Q: The target is the divalent-cation tolerance protein CutA from Actinomycetes: MPGQRRAASTEPQYLQVQTTTDSRAEAMDLAHAAVAARLAACAQVAGPIASTYWWEDGIERAEEWLIMLKLPADRYNDLAEFLTERHSYDEPEIIATPIVAGAPSYLSWMEDETRPE

The starting nanobody is: QVQLQESGGGLVQPGGSLTLSCAASGYVFNYKIMGWFRQAPGKENEGVAAIIRNGYRTTYADSVKGRFTISRDNAKDTVYLRMNSLKPEDTAIYYCASIRKYHSPSPAEIYWGQGTQVTVSS

In silico complex, binder last:
């Protein structure tokens, strides 16, 4: 008999995590730090973006920078803690979306680059 | 209630050094960002330096890079600004500030100290 069934197909093995900040310099620093710590295989900074949100009794707008990080799912908790500690916001946006497919060599590279040393 | 108390200002010769201190008490010790701002006579308020709570990042105005150093002692709830190679254009009232950003996105909340005068003249 084969050993064990894999987890259900709805459990992702790879994630894209995103976070935002109101500073391009902070976004660049967080991206660099996450990759240097082997918590993401790469981190991409995009911006500026326009963020629209309710604050008190009004709708406000802010200029922000988006950081997108690629990593195996089993590194998420460490990455989220790492980002939270270093982020300028008390409760930053740190959310994950599943990577449902990717080139096998690219996904393998993501695993190789996020191994703890 | 938030209280920020600056000290260390004074009169100094060009090329001299001063270290400013900012003791924080109460609510402000929960904020991640502490910084220094300054206002020269007839000029707008200018950010000088900022530090994230654990020291992971520091930022400086271009006019002070290489001369000023911000540091933080979380055990004493105190932020420092070491100012070297002082110039007459550094003359200003220096304000400690505590900056809180709640959720991304959100507006920043800033609490100001009383200010301490730094005068650089011969």
């Amino acid at each position: 008999m084969p050993g064990q069934r894999r987890a259900a197909s709805t459990e992702p093995q790879y994630l894209q995590v995103q976070t935002t900040t109101d500073s391009r310099a902070e976004a660049m620093d967080l991206a660099h730090a996450a990759v240097a710590a082997r918590l993401a295989a790469c981190a991409q900074v995009a911006g500026p973006i326009a963020s629209t949100y309710w604050w008190e009794d009004g709708i406000e707008r802010a200029e922000e920078w988006l950081i997108m990080l690629k990593l195996p799912a089993d590194r998420y908790n460490d990455l989220a803690e790492f980002l939270t500690e270093r982020h300028s916001y008390d409760e930053p946006e740190i959310i994950a979306t599943p990577i449902v497919a990717g080139a096998p060599s690219y996904l393998s590279w993501m695993e190789d680059e996020t191994r703890p040393e | 209630q938030v209280q920020l108390q600056e000290s260390g200002g004074g009169l100094v010769q060009p090329g001299g050094s001063l270290t400013l201190s900012c003791a924080a008490s109460g609510y402000v010790f929960n904020y991640k960002i502490m910084g220094w701002f300054r206002q020269a006579p007839g000029k707008e308020n200018e950010g000088v330096a900022a530090i994230i709570r654990n020291g992971y990042r520091t930022t400086y105005a271009d006019s002070v890079k290489g001369r000023f150093t911000i540091s933080r002692d979380n055990a004493k709830d105190t932020v420092y600004l070491r100012m070297n190679s002082l110039k007459p254009e550094d003359t200003a009232i220096y304000y400690c500030a505590s900056i809180r950003k709640y959720h991304s996105p959100s507006p920043a909340e800033i609490y100001w100290g009383q200010g301490t005068q730094v005068t650089v003249s011969s």

A: Every structure and binding outcome here is predicted by computation rather than measured.

Q: Numbering each chain sequentially, what does I52→Y do in the binder's CDR2?

A: It is predicted to be neutral. Isoleucine rests against target S88; tyrosine keeps that contact and hydrogen-bonds to target E26. The extra bond brings no clear gain, so the starting design remains the current lead.

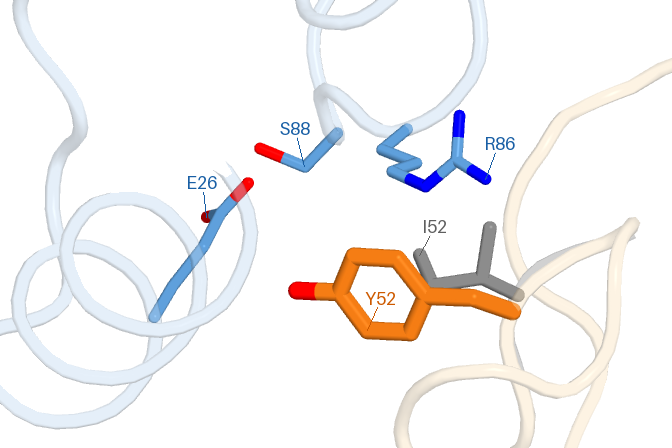
I52→Y near target E26, R86 and S88, with the old side chain gray, the new one orange and target residues blue. The close-ups each come from a single predicted structure, whose polar contacts are dashed; the text goes by what most predictions agree on, which may be fewer bonds.

Q: What about K32→Y in CDR1?

A: This is predicted to be harmless, but is not kept. Lysine hydrogen-bonds to the target backbone at T84, H87 and Y89, whereas tyrosine makes no lasting contact. Binder R53 picks up backbone bonds at target H87 and S88, which may compensate.

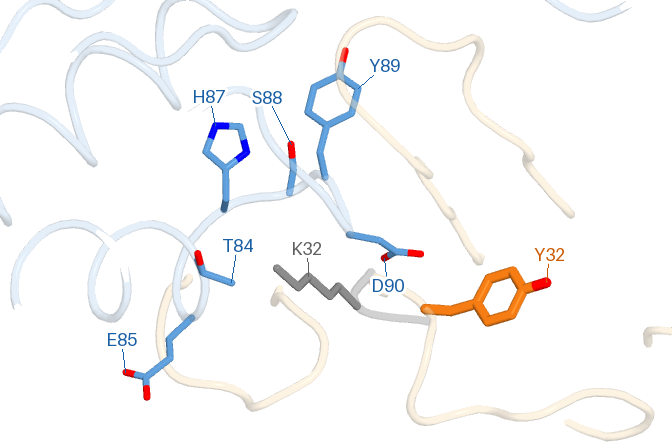
K32→Y beside target T84, H87 and Y89.

Q: And I33→R next door?

A: The mutant is predicted to bind more weakly. Isoleucine lies against target S88, but with arginine the complex cannot be modelled reliably, so there are no new contacts to explain the loss.

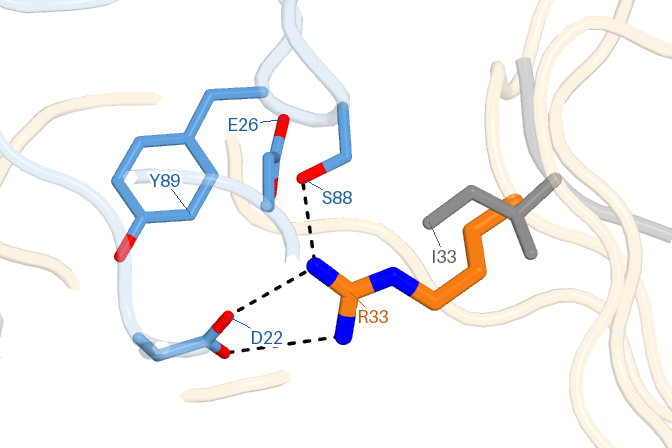
I33→R with target D22, E26, S88 and Y89.

Q: How does S106→L fare in CDR3?

A: Predicted binding is about the same. Serine touches target W55, and leucine also reaches Y53 and E60. Neighbouring loop residues trade contacts, perhaps offsetting the larger surface, and serine stays.

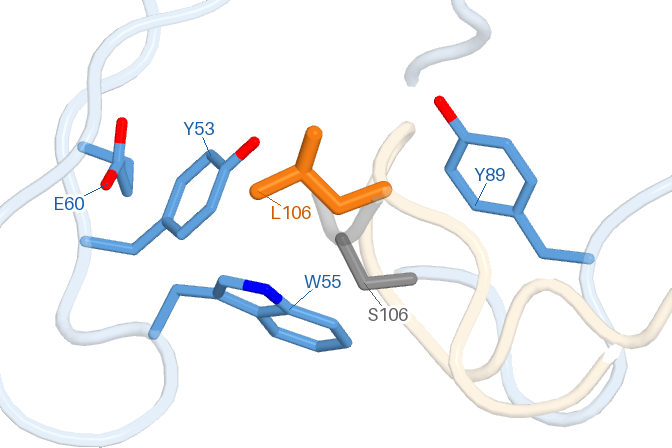
S106→L among target Y53, W55 and E60.

Q: What happens with Y56→F in CDR2?

A: It is predicted to be beneficial and becomes the current lead. Tyrosine sits against target E85 and R86, while phenylalanine lies across D29, L30, A33 and R86. Without a hydroxyl to satisfy, the ring probably settles more easily onto this partly nonpolar helical patch. Binder N54 also gains a hydrogen bond to the backbone of target E85.

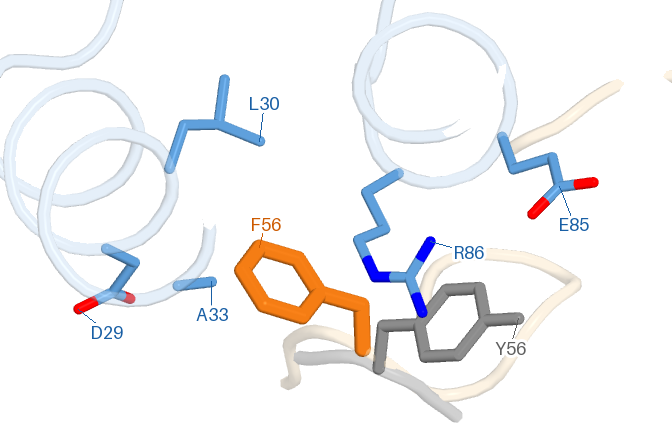
Y56→F with target D29, L30, A33, E85 and R86.

Q: What about Y102→R/P107→G in CDR3?

A: Together they are predicted to be neutral, and the lead is unchanged. Arginine preserves the backbone pairing with target D90 and E91 and replaces a hydrogen bond to E91 with a salt bridge. Glycine only grazes target W55, where proline made firm contact. A gain and a loss may cancel, but this mutant cannot separate them.

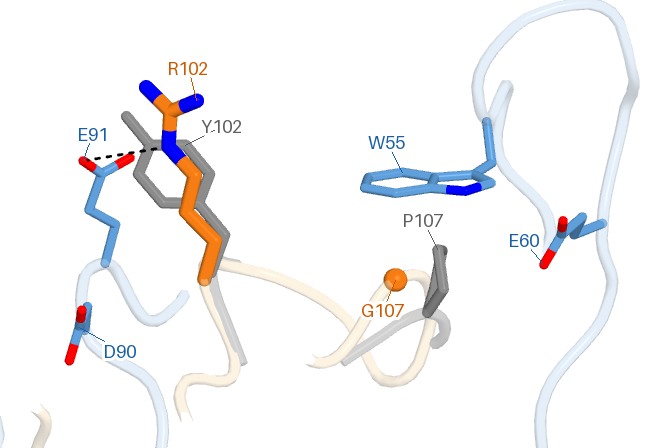
Y102→R/P107→G near target W55, D90 and E91.

Q: And H103→D in the same loop?

A: The prediction is that it is deleterious. Both side chains touch target E91, but aspartate brings a negative charge up against another. Repulsion plausibly disturbs the loop, since binder Y102 loses its backbone bond to E91.

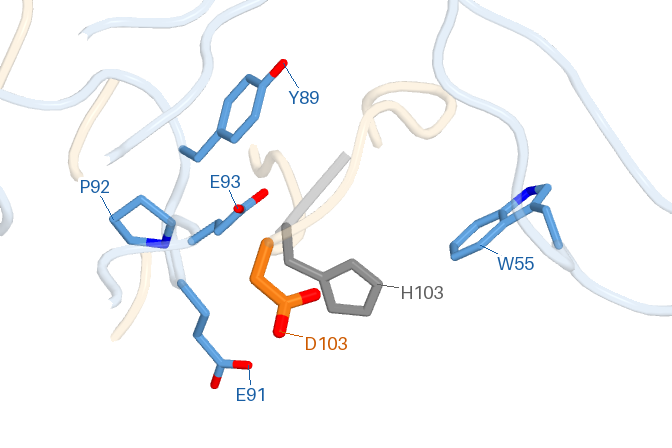
H103→D beside target Y89, E91 and E93.

Q: What does S104→Y do?

A: This mutant is predicted to bind more tightly and takes over as the current lead. Tyrosine retains serine's contact with target Y53 and hydrogen-bonds to target E93, while binder H103 gains a bond to the backbone of target E91. A long aromatic side chain with a polar tip seems well suited to spanning these strand and loop residues.

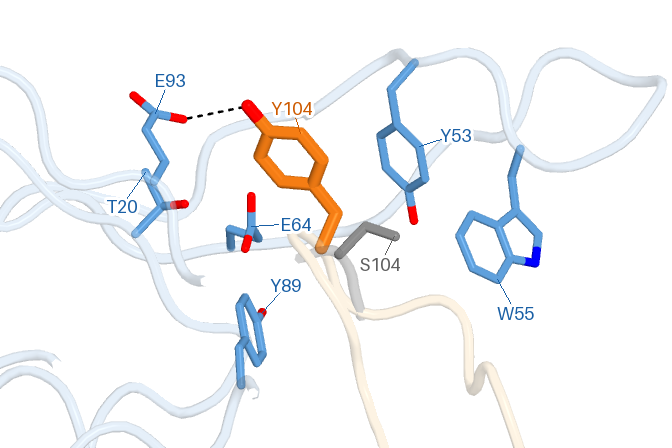
S104→Y with target T20, Y53 and E93.

Q: How about F56→K/S106→T?

A: The pair is predicted to be very harmful. Lysine forms a salt bridge with target E85, but abandons D29, L30 and A33 and sits near the positive R86. Threonine keeps serine's contact with target W55 but loses its hydrogen bonds to Y53 and E60. Either substitution, or both, could be responsible.

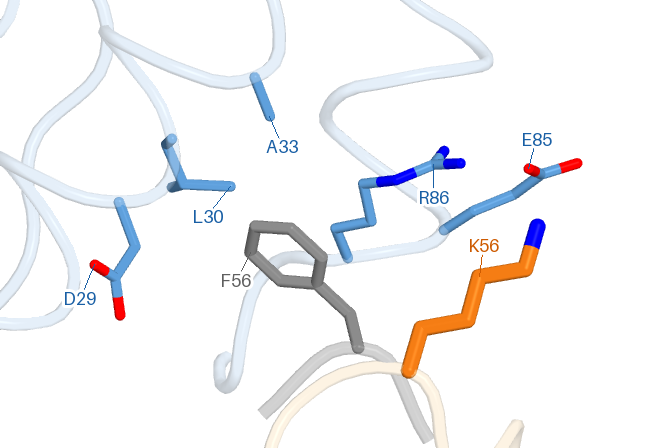
F56→K with target D29, L30, A33, E85 and R86.

Q: What comes of N54→W in CDR2?

A: It is predicted to make little difference and is not carried forward. Asparagine hydrogen-bonds to the backbone of target E85 and touches R86; tryptophan simply leans on both residues. That packing, with a new salt bridge from binder R57 to target E26, may balance the lost bond.

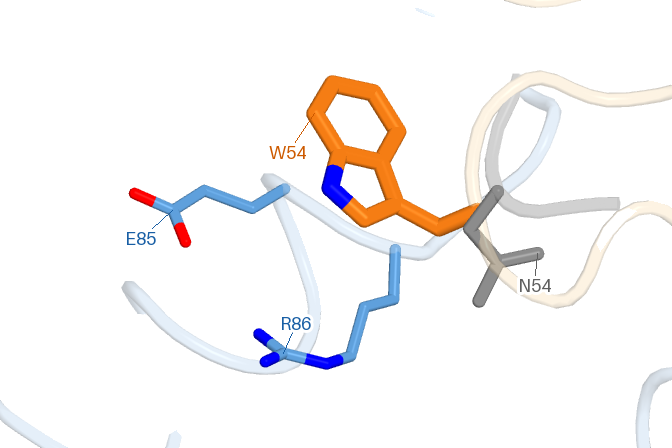
N54→W beside target E85 and R86, with the old binder laid onto the new pose.

Q: And Y104→E?

A: Weaker binding is predicted. Glutamate still touches target Y53, but gives up tyrosine's hydrogen bond to E93 and approaches the target's E64. An added negative charge probably sits poorly among these acids.

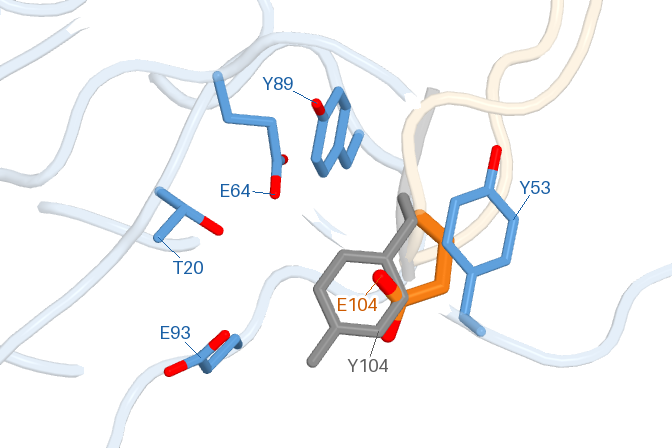
Y104→E with target Y53, E64 and E93.

Q: What does H103→D do now that the lead has Y104?

A: Here it is predicted to be strongly deleterious. Histidine touches target E91 and bonds to its backbone, whereas aspartate scarcely reaches Y89, E91 or E93. Binder Y102 again loses its backbone bond to target E91, consistent with this acidic loop repelling a carboxylate.

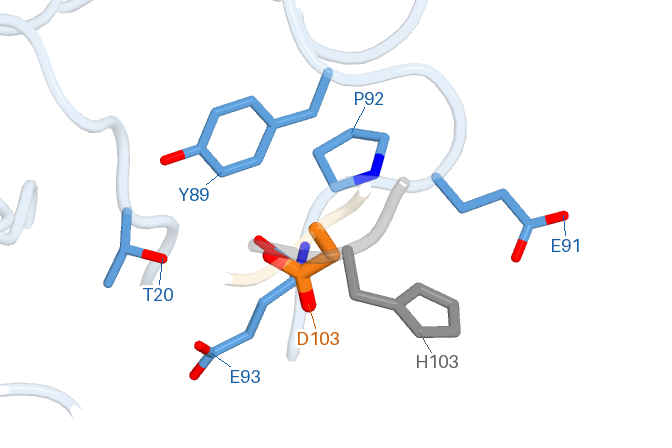
H103→D near target Y89, E91 and E93.

Q: What about V28→T/Y102→R, in CDR1 and CDR3?

A: The combination is predicted to be helpful and becomes the current lead. Neither valine nor threonine at binder position 28 makes lasting contact. Arginine gives up tyrosine's contact with target W55, but forms a salt bridge with E91 and pairs its backbone with both D90 and E91. Binder P107 now meets target W55 and E60. Charge pairing is a plausible explanation, though neither substitution is tested alone.

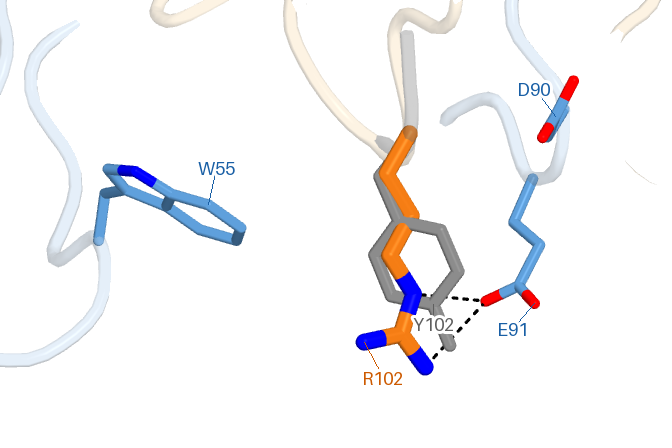
Y102→R with target W55, D90 and E91.

Q: How does R57→S fare in CDR2?

A: This mutant is predicted to bind much more weakly. Arginine lies along target A25 and E26 and forms a salt bridge with D29, while serine holds none of these contacts. Both length and positive charge seem useful against this acidic helix.

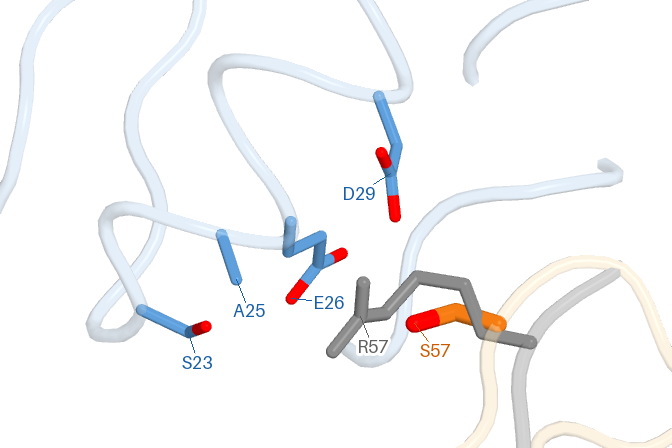
R57→S with target A25, E26 and D29.

Q: And A108→Y in CDR3?

A: It is predicted to be harmless, and alanine stays. Neither side chain touches the target consistently, so the ring appears to have little to work with.

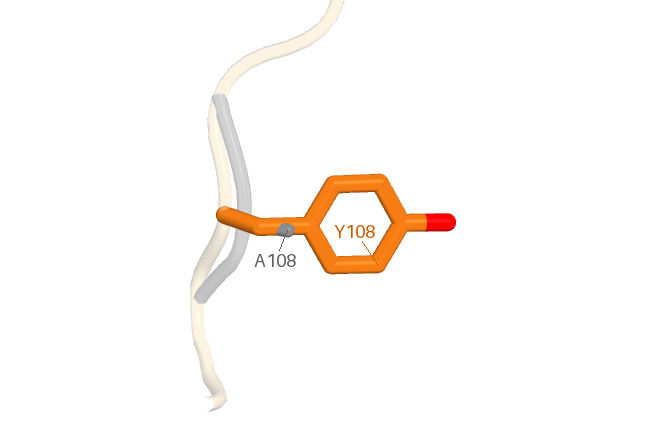
A108→Y, with no target residue close enough to be drawn.

Q: What happens with P105→K?

A: The predicted effect is very harmful. Proline nestles among target D22, A62, E64 and Y89. Lysine keeps only D22 and A62, forming no salt bridge despite the nearby acids. Its backbone gains a bond to target Y53, but binder R102 and H103 each lose a contact with target E91, suggesting that proline helps shape the loop.

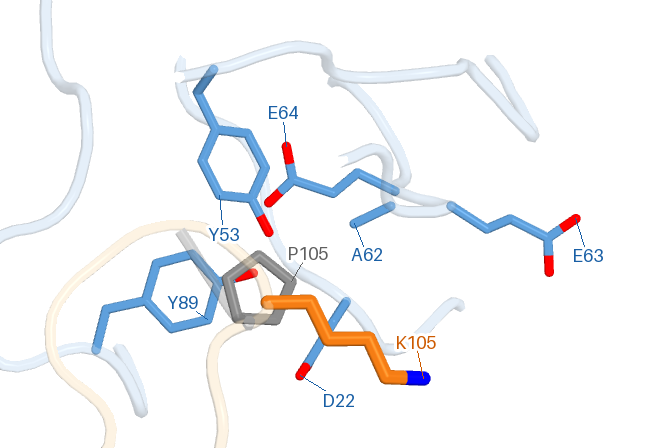
P105→K among target D22, Y53, A62, E64 and Y89.

Q: What about S106→Y?

A: It is predicted to be strongly deleterious. Binder S106 hydrogen-bonds to target E60 and, through its backbone, to Y53. Tyrosine trades both for contact with target W55, and the loop loses several contacts with target E91. Leucine was tolerated in the starting design, so size alone is an incomplete explanation; the ring's shape or the altered loop may matter.

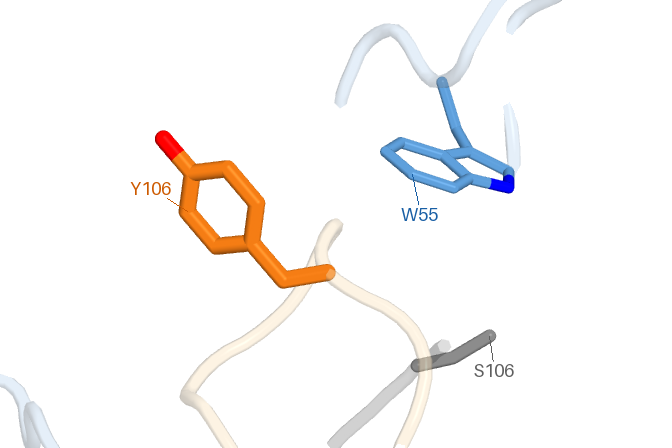
S106→Y beside target W55, with the old binder laid onto the new pose.

Q: And P105→L?

A: Much weaker binding is predicted. Leucine loses all four of proline's packing partners, leaving only a backbone bond to target Y53, and the same neighbouring contacts with target E91 disappear as with lysine. Since charged and nonpolar replacements both do badly, proline's compact, rigid ring is probably what counts.

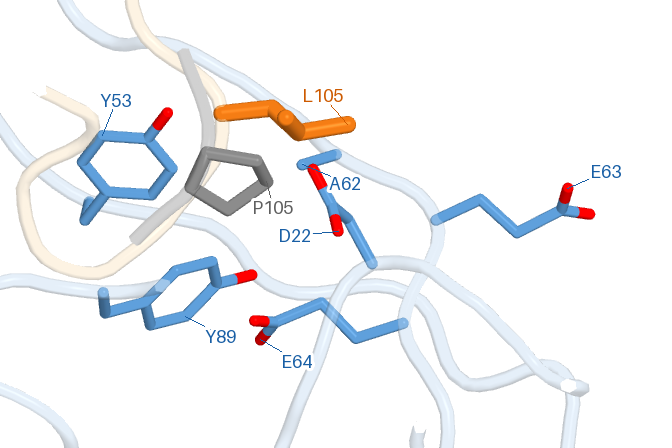
P105→L with target D22, Y53, A62, E64 and Y89.

Q: What does F56→Y do in the current lead?

A: Restoring tyrosine is predicted to be harmful. The ring leaves target D29, L30 and A33 and returns to E85 and R86. This mirrors the earlier substitution and supports the inference that the patch prefers a ring without a hydroxyl.

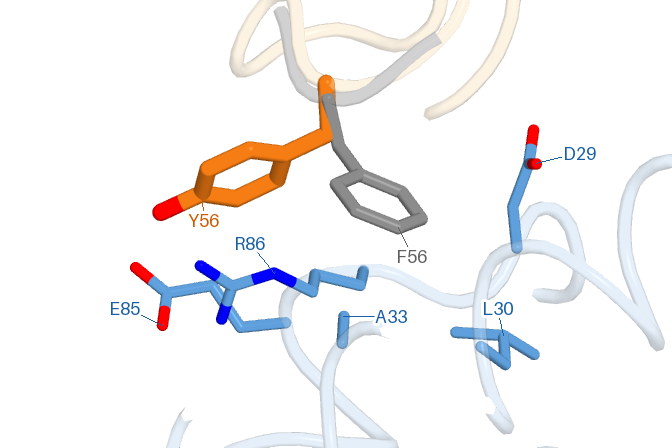
F56→Y with target D29, L30, A33, E85 and R86.

Q: Which design comes out best overall?

A: The one carrying V28→T/Y56→F/Y102→R/S104→Y. It is predicted to bind far more tightly than the start, and its interface is modelled with confidence.

Its sequence is: QVQLQESGGGLVQPGGSLTLSCAASGYTFNYKIMGWFRQAPGKENEGVAAIIRNGFRTTYADSVKGRFTISRDNAKDTVYLRMNSLKPEDTAIYYCASIRKRHYPSPAEIYWGQGTQVTVSS

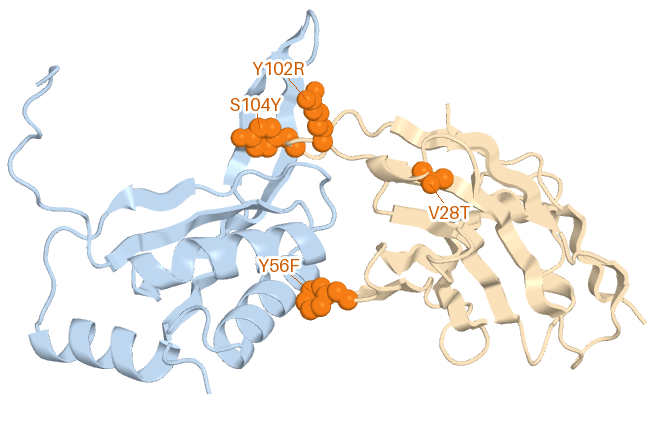
The final complex, with the target pale blue, the binder pale orange and side chains that differ from the start shown as orange spheres.

Q: What does this target want from a binder?

A: The predictions favor positive charges facing its acids, and a backbone that pairs with its loop at D90 and E91. In CDR3, binder R100, K101 and R102 form salt bridges with target D90, D22 and E91 respectively, though R100 and K101 are never varied. The loop then does best with histidine at 103, tyrosine at 104 spanning target Y53 and E93, rigid proline at 105, and serine at 106 bonding to target E60.

On the helical side, the predictions favor phenylalanine at binder position 56 against target L30 and A33, and arginine at 57 reaching target D29. Binder positions 32, 52, 54 and 108 tolerate the aromatic residues tried without gaining from them.

They argue against acids at binder positions 103 and 104, arginine at 33, tyrosine at 56 or 106, shortening R57 and replacing P105. Positive charge appears to help only where the side chain also fits.